# Substitutions in a minibinder against a bacterial winged helix-turn-helix regulator

The target is a bacterial winged helix-turn-helix transcriptional regulator, possibly just one domain of it: MVENKSPALDSVFHALSDGTRRAILERVLTRPATVGQLAEPFQMSLAAVAKHVVVLESAQLVNRTRQGRHTLVTARPDELKPAVDLLQYYATFWKRNLDSLEEFLLANERAKEQETNHSRAKRKPKKKGEKEDERE

The starting binder has 84 residues: SIEAYIEMIPEFKEILPEYSPVIEFLAGGNPELIRLWEEIEEAADQVEERLKRLKEGEDDVEELLEIIRKLRSLIDEMQEVINQ

Structure prediction before any mutation:
């Protein structure tokens, strides 16, 4: 099946495909940080951090703003919402299909049970409409 | 039909790898979400395997029902953790 996602969602998935970028984003979600402040704890050059920040910015997951001589990186967590919403949609869809599968299997088991009871109760038909207190 | 459900599970599973990085990020320090995701992947595999065995004449419907209920519950739990 060909699955088409929006270019914006593709950028988010790409940006989050790297563990270092996820760690950088997590860090700036706590509080804004300069590129220099990010470089030290990750034991990375300023250039390496800046490269990751550019990818995150391209996905609109962070902003870069000038603060004096430094570049401040701030998170934009709301830009994850479309990816989260799509995941929630799929999760709800999967639950509905699992519910349908369960009902299908239970209906088959009731039909087999009812056929067996008809064979055993040739002299007395099984009453229909009795409530069955089944889990679900 | 059971054939339709057997075809549905692989489509379900095709989406999971694309979301693994998103889940790992959302989890950030929250190992419960990562554990739930891993259990969902495993339970989905088990549902698929059991459906195929049922189609081939295996009669263990109760185990399949148990795994379906587990998978559904794991998905519910994942959604609740994400909404926190």
């Amino acid at each position: 099946m060909v699955e088409n996602k929006s270019p914006a969602l593709d950028s988010v998935f790409h940006a989050l495909s790297d563990g270092t970028r996820r760690a950088i984003l997590e860090r700036v979600l706590t509080r804004p940080a300069t590129v220099g402040q990010l470089a030290e704890p990750f034991q990375m050059s300023l250039a390496a951090v800046a490269k990751h920040v550019v990818v995150l910015e391209s996905a609109q997951l962070v902003n870069r703003t000038r603060q004096g001589r430094h570049t401040l990186v701030t998170a934009r967590p709301d830009e994850l919402k479309p990816a989260v919403d799509l995941l929630q949609y799929y999760a709800t869809f999967w639950k509905r299909n699992l519910d349908s599968l369960e009902e299908f299997l239970l209906a088959n088991e009731r039909a087999k049970e009812q056929e067996t009871n008809h064979s055993r109760a040739k002299r007395k038909p099984k009453k229909k409409g009795e409530k069955e207190d089944e889990r679900e | 039909s059971i054939e339709a459900y057997i075809e549905m599970i692989p489509e379900f599973k095709e989406i999971l790898p694309e979301y693994s990085p998103v889940i790992e990020f959302l989890a950030g320090g929250n190992p419960e979400l990562i554990r739930l995701w891993e259990e969902i992947e495993e339970a989905a595999d088990q549902v698929e395997e059991r459906l195929k065995r049922l189609k081939e004449g295996e009669d263990d419907v109760e185990e399949l029902l148990e795994i379906i209920r587990k998978l559904r519950s794991l998905i519910d739990e994942m959604q609740e953790v994400i909404n926190q």

The site is mostly helical, spanning target residues Phe13 to Leu29 and Leu80 to Glu109, with hydrophobic side chains interspersed among polar and charged ones. The binder meets it mainly through its first and third helices. All structures and binding effects here are predictions and may be mistaken.

Each round alters the binder and is compared with the working design, the best so far.

## Round 1: What does p.Ile2Val + p.Leu26Phe do?

The pair is predicted to be neutral and is dropped. In the first helix, Val2 settles against target Phe104, which isoleucine only grazed, while Phe26 keeps leucine's contact with target Val84.

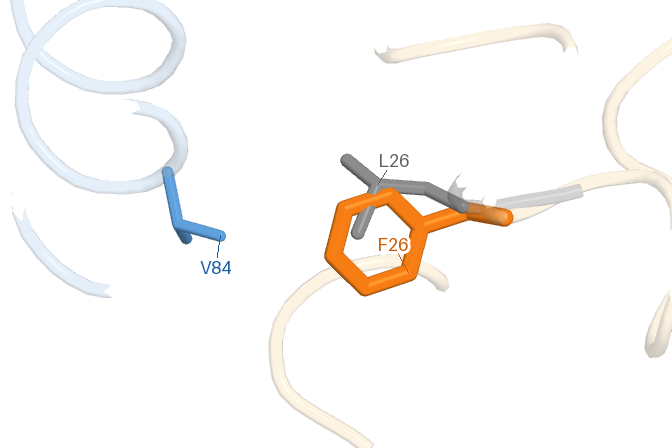
p.Leu26Phe beside target Val84, with the old side chain gray, the new one orange and target residues blue. In every panel, a dashed line is a polar contact in that particular model; the discussion ignores those that don't recur across predictions.

## Round 2: How does p.Ile15Val + p.Leu54Phe + p.Arg72Trp fare?

It ranks about level and is not kept. First-helix Val15 loses target Trp94, while second-helix Phe54 gains packing on target Leu105. In the third helix, Trp72 trades arginine's salt bridge to target Asp99 for a hydrogen bond and reaches target Leu98. Gains and losses may cancel.

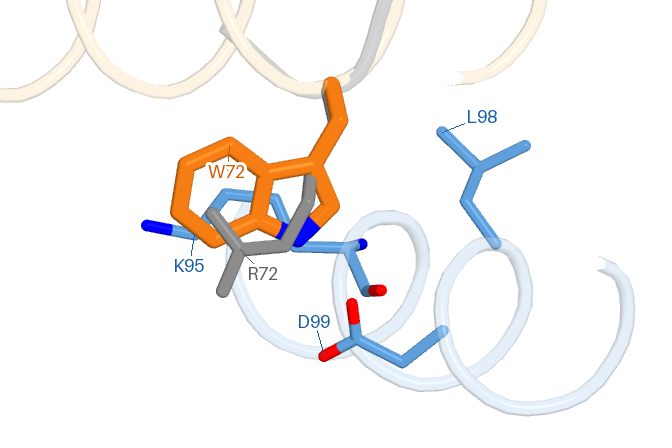
p.Arg72Trp with target Lys95, Leu98 and Asp99.

## Round 3: What comes of p.Phe12Ile + p.Asp76Ser?

The ranking barely moves, so the working design stays. First-helix Ile12 covers target Trp94 as phenylalanine did. Third-helix Ser76 replaces a salt bridge to target Lys95 with a hydrogen bond, suggesting that the charge is dispensable.

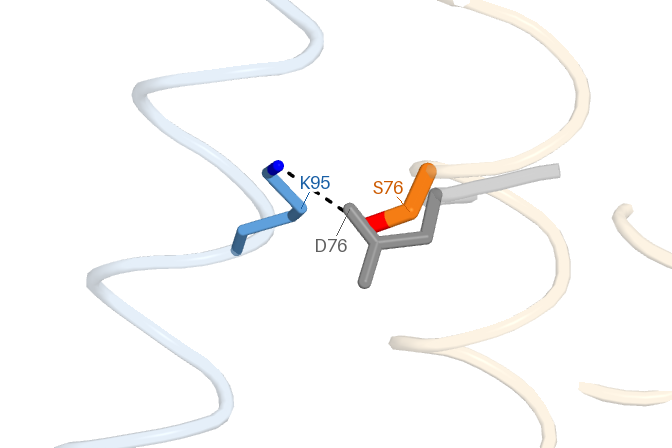
p.Asp76Ser with target Lys95.

## Round 4: Does p.Met8Ser + p.Leu54Ile matter?

The predicted effect is neutral, and neither is retained. First-helix Ser8 gives up methionine's contact with target Asn97, and Ile54 loses a faint touch on target Leu105. Both contacts appear peripheral.

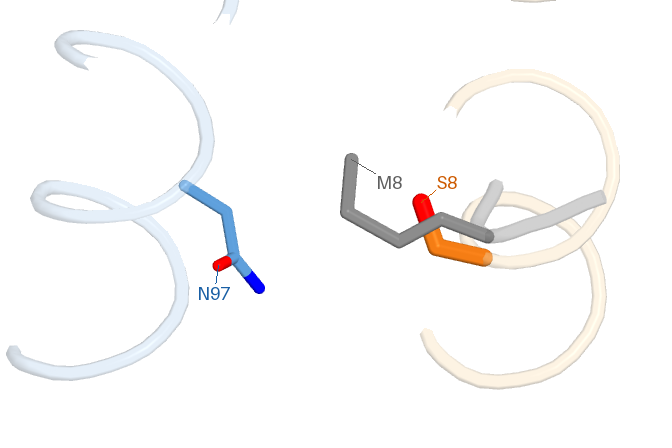
p.Met8Ser with target Asn97.

## Round 5: How does p.Ile15Glu + p.Glu24Asp compare?

It ranks better and becomes the working design. In the first helix, Glu15 keeps target Tyr90, reaches target Met1 and hydrogen-bonds to target Trp94, where isoleucine simply packed. Carboxylates are good partners for an indole NH. The shorter Asp24 still touches target Arg22 but loses the salt bridge. Either substitution could be responsible.

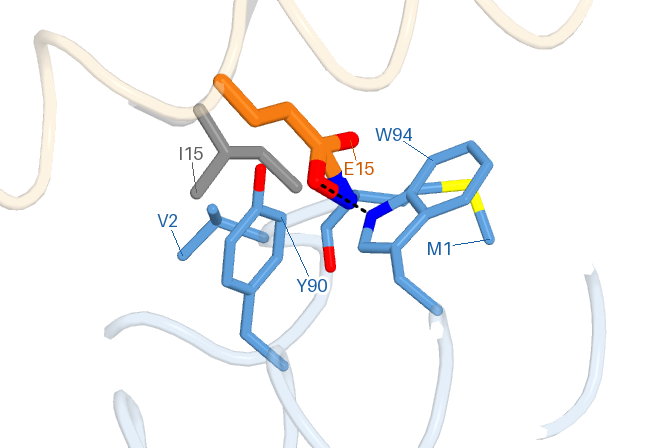
p.Ile15Glu with target Met1, Val2, Tyr90 and Trp94.

## Round 6: What happens with p.Phe25Glu + p.Leu65Met?

The pair is predicted to be deleterious and is discarded. First-helix Phe25 lay against target Leu16, Arg22, Leu25, Glu26, Leu29 and Leu80; glutamate retains only Leu25. A negative charge plausibly suits this leucine-rich patch poorly. Third-helix Met65 keeps target Leu105 and exchanges Glu102 for Leu106.

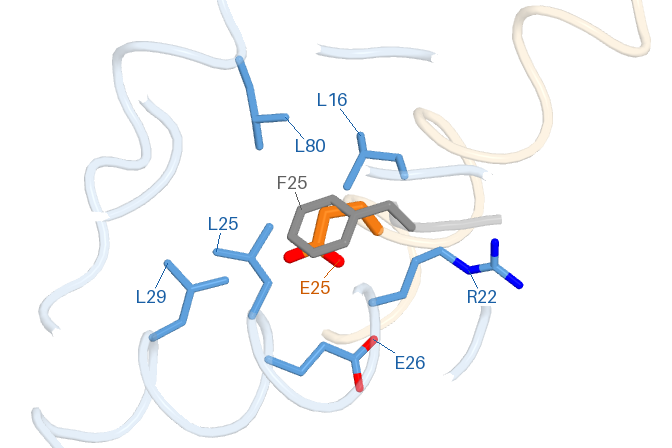
p.Phe25Glu with target Leu16, Arg22, Leu25, Glu26, Leu29 and Leu80.

## Round 7: Where does p.Tyr5Arg + p.Glu15Pro + p.Gln79Phe rank?

Far worse, and it is set aside. First-helix Arg5 reaches target Asn108 but loses tyrosine's hydrogen bonds to Ser100 and packing on Leu101. Pro15 leaves the target and may distort its own helix. Third-helix Phe79 packs but cannot reproduce glutamine's hydrogen bonds to target Gln88, Thr92 and Lys95. The blame cannot be apportioned.

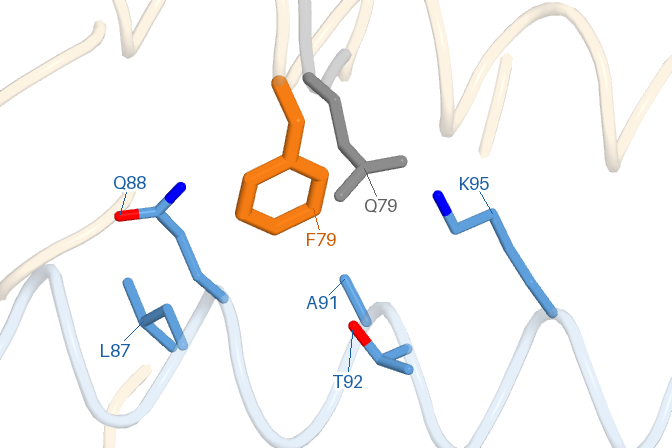
p.Gln79Phe with target Leu87, Gln88, Ala91, Thr92 and Lys95.

## Round 8: What does p.Tyr19Phe + p.Val22Leu do?

These first-helix substitutions are predicted to be beneficial and join the working design. Phe19 keeps tyrosine's contacts with target Phe13, Leu86, Leu87 and Tyr90 and adds Trp94. Leu22 extends beyond target Phe13 to Ala83, Val84 and Leu87. Together, shedding a hydroxyl and lengthening a side chain probably fit this nonpolar surface more snugly.

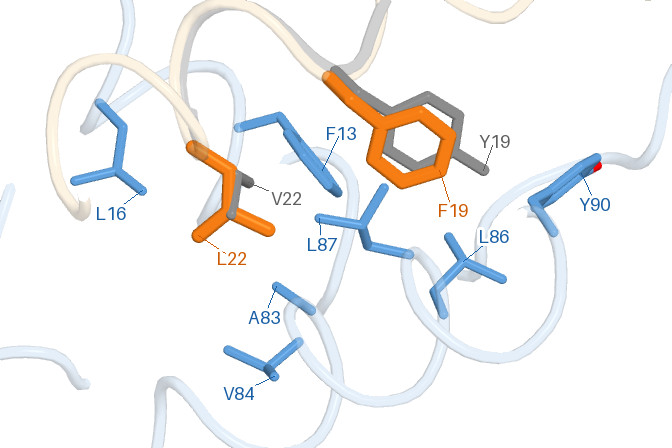
p.Tyr19Phe + p.Val22Leu with target Phe13, Ala83, Val84, Leu86, Leu87 and Tyr90.

## Round 9: How does p.Leu64Ala + p.Ile68Thr fare?

It ranks much the same and is dropped. Although smaller, both third-helix residues keep their partners: target Leu105 for Ala64, and target Leu98 and Leu101 for Thr68. Bulk seems optional here.

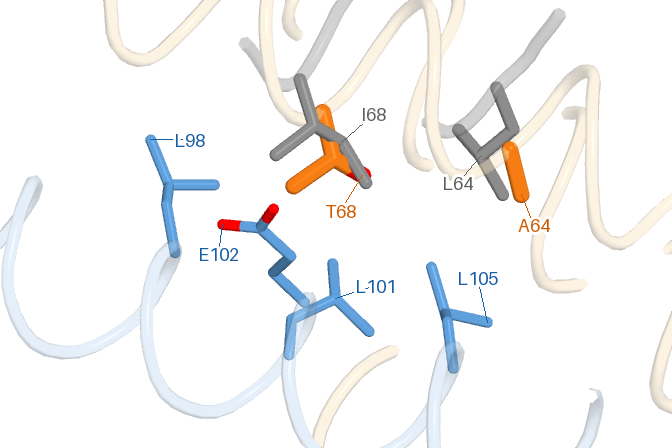
p.Leu64Ala + p.Ile68Thr with target Leu98, Leu101, Glu102 and Leu105.

## Round 10: What follows from p.Phe12Ile + p.Asn83Ala?

The prediction is neutral, leaving the working design unchanged. Ile12 again preserves packing on target Trp94. At the third helix's end, Ala83 loses asparagine's hydrogen bond to target Gln88, though a new one from binder Gln79's backbone may compensate.

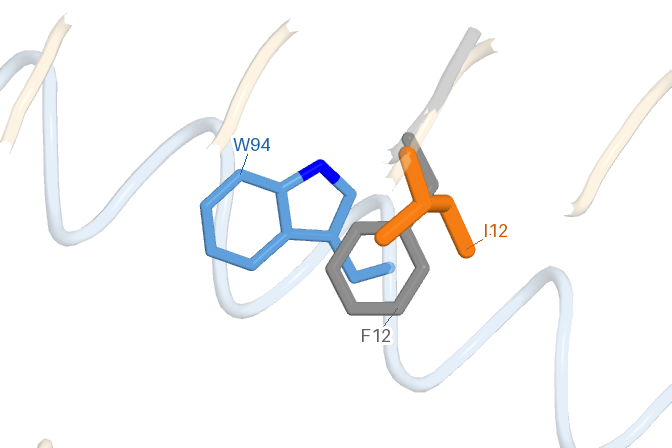
p.Phe12Ile with target Trp94.

## Round 11: How does p.Phe12Ile + p.Asp76Ser compare on the current working design?

As in round 3, it ranks level and is not kept. Ile12 holds target Trp94, and Ser76 again hydrogen-bonds to target Lys95 in place of the salt bridge.

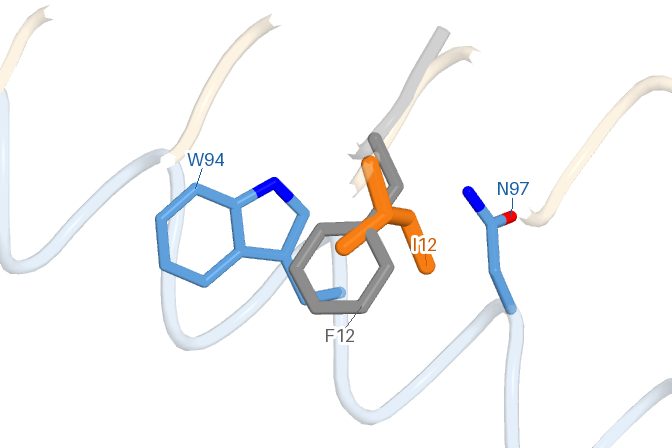
p.Phe12Ile with target Trp94 and Asn97.

## Round 12: Does p.Phe12Leu + p.Glu15Ile + p.Glu77Gln matter?

The set is predicted to be neutral and goes no further. Leu12 keeps target Trp94 and adds Phe93. Ile15 retains target Tyr90 without the hydrogen bond to Trp94, so that bond seems nonessential. Third-helix position 77 makes no lasting target contact either way.

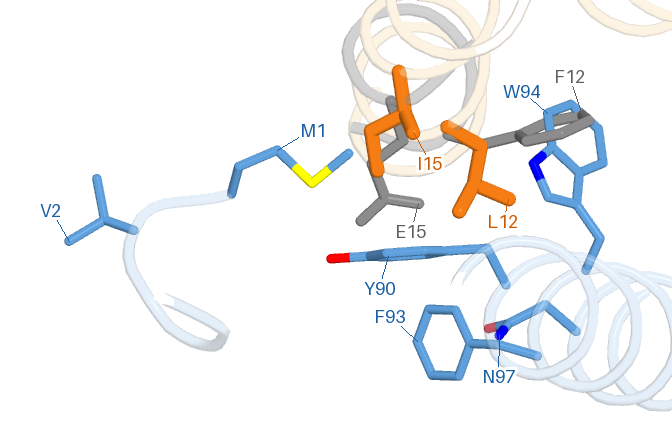
p.Phe12Leu + p.Glu15Ile with target Tyr90, Phe93 and Trp94.

## Round 13: What comes of p.Phe19Leu + p.Ile23Met + p.Gly28Lys?

This first-helix trio ranks worse and is discarded. Leu19 loses target Leu86, perhaps filling the space less well than a ring. Met23, like isoleucine, only brushes target Leu87. Lys28 adds packing on target Arg22, Ala23 and Glu26, but brings positive charge near that arginine.

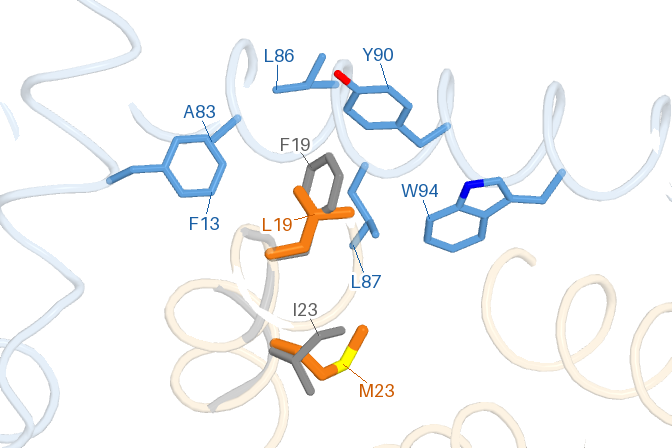
p.Phe19Leu + p.Ile23Met with target Phe13, Leu86, Leu87, Tyr90 and Trp94.

## Round 14: What happens with p.Glu15Tyr + p.Leu51Ile?

The ranking holds, and so does the working design. Tyr15 trades target Tyr90 and Trp94 for Met1, while second-helix Ile51 loosens its contact with target Leu101. Both positions appear forgiving.

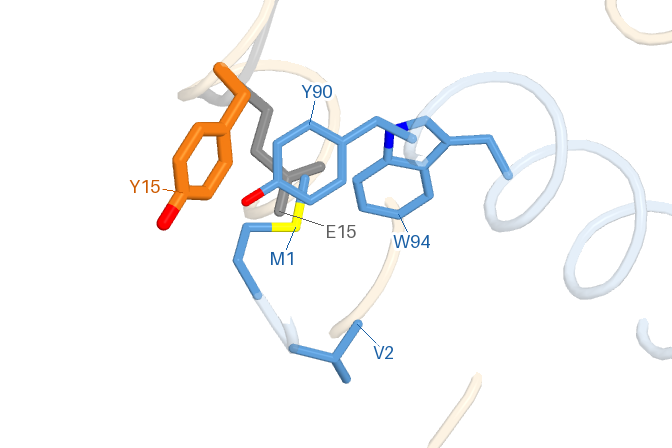
p.Glu15Tyr with target Met1, Val2, Tyr90 and Trp94.

## Round 15: How does p.Met8Leu + p.Phe19His + p.Leu71Phe fare?

It is predicted to be strongly deleterious and is dropped. Leu8 keeps target Asn97 and adds Trp94, and third-helix Phe71 keeps target Leu98. His19, smaller and more polar than phenylalanine, loses target Phe13, Leu87 and Trp94. It is the likeliest cause, although it is not tested alone.

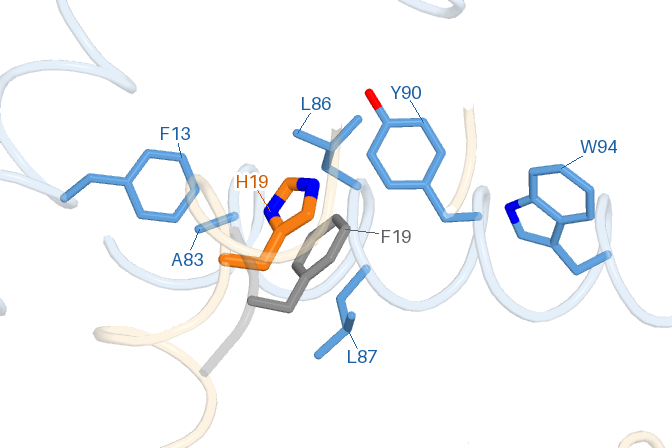
p.Phe19His with target Phe13, Leu86, Leu87, Tyr90 and Trp94.

## Round 16: Where does p.Pro21Trp + p.Phe25Leu + p.Arg72Gln rank?

Worse, so none carries forward. First-helix Trp21 keeps target Leu16 and reaches Phe13, Arg22 and Ala83, but binder residues 19, 22 and 24 lose contacts, hinting at crowding. Leu25 of the binder gives up target Leu16, Arg22 and Leu29. Gln72 swaps the salt bridge to target Asp99 for hydrogen bonds to Asp99 and Glu102.

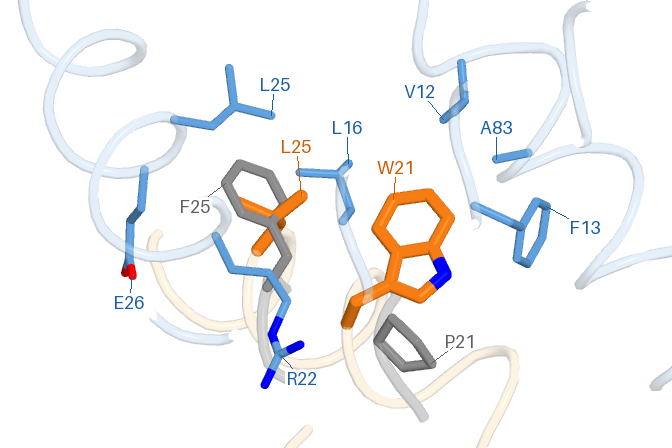
p.Pro21Trp + p.Phe25Leu with target Phe13, Leu16, Arg22, Leu25, Glu26 and Ala83.

## Round 17: What does p.Phe12Ile + p.Phe25Val + p.Gly28Ser do?

It ranks better and becomes the working design. Ile12 keeps target Trp94, and Ser28 rests on target Glu26, which glycine hardly touched. Val25 retains only target Arg22 and Leu25, so the contacts do not readily explain the gain. Ile12 appeared in neutral rounds earlier, which points tentatively to the other two.

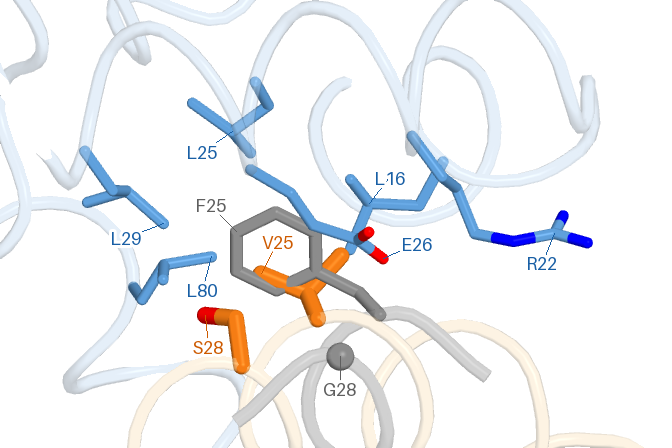
p.Phe25Val + p.Gly28Ser with target Leu16, Arg22, Leu25, Glu26, Leu29 and Leu80.

## Round 18: How does p.Leu54Ile + p.Leu65Met compare?

The pair is predicted to be neutral and is not adopted. Ile54 withdraws from its slight contact with target Leu105. Met65 loses target Glu102 but keeps Leu105 and Leu106. Its tolerance here suggests that Glu25 caused the setback in round 6.

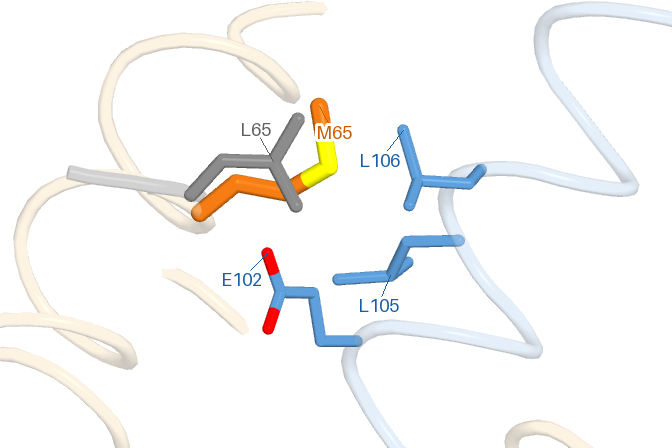
p.Leu65Met with target Glu102, Leu105 and Leu106.

## Which design ranks best overall?

The round 17 design ranks far better than the start and has a confidently predicted interface. It carries p.Phe12Ile + p.Ile15Glu + p.Tyr19Phe + p.Val22Leu + p.Glu24Asp + p.Phe25Val + p.Gly28Ser, all in the first helix.

Its sequence is: SIEAYIEMIPEIKEELPEFSPLIDVLASGNPELIRLWEEIEEAADQVEERLKRLKEGEDDVEELLEIIRKLRSLIDEMQEVINQ

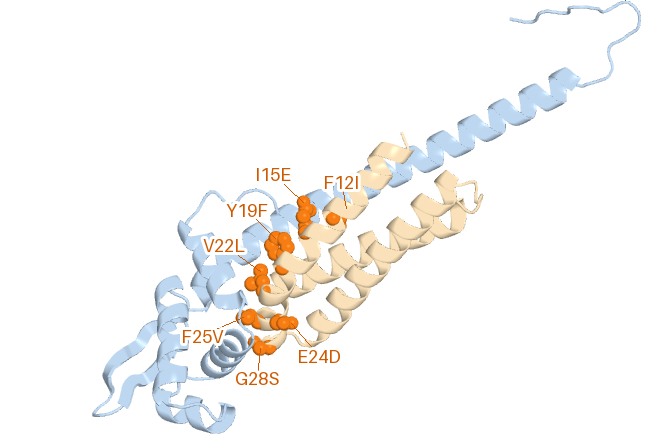
The final complex, with the target pale blue, the binder pale orange and side chains that differ from the start as orange spheres.

## What does this target want from a binder?

The predictions favor close nonpolar packing around target Phe13, Leu87, Tyr90 and Trp94, supplied by binder Phe19 and Leu22. Position 12 accepts phenylalanine, isoleucine or leucine, and position 15 takes glutamate or several hydrophobic alternatives. Small residues, Val25 and Ser28, suit the patch around target Leu25 and Glu26.

The best model also retains binder Tyr5 and Gln79, which hydrogen-bond to target Ser100 and Gln88 respectively. Its third helix lays aliphatic side chains along target Leu98, Leu101 and Leu105. The salt bridges from binder Arg72 and Asp76 appear replaceable.

The predictions disfavor histidine or leucine at binder position 19, glutamate at 25, tryptophan at 21, and the combination of Arg5, Pro15 and Phe79. Each warning comes from substitutions made together, so individual effects remain inferences.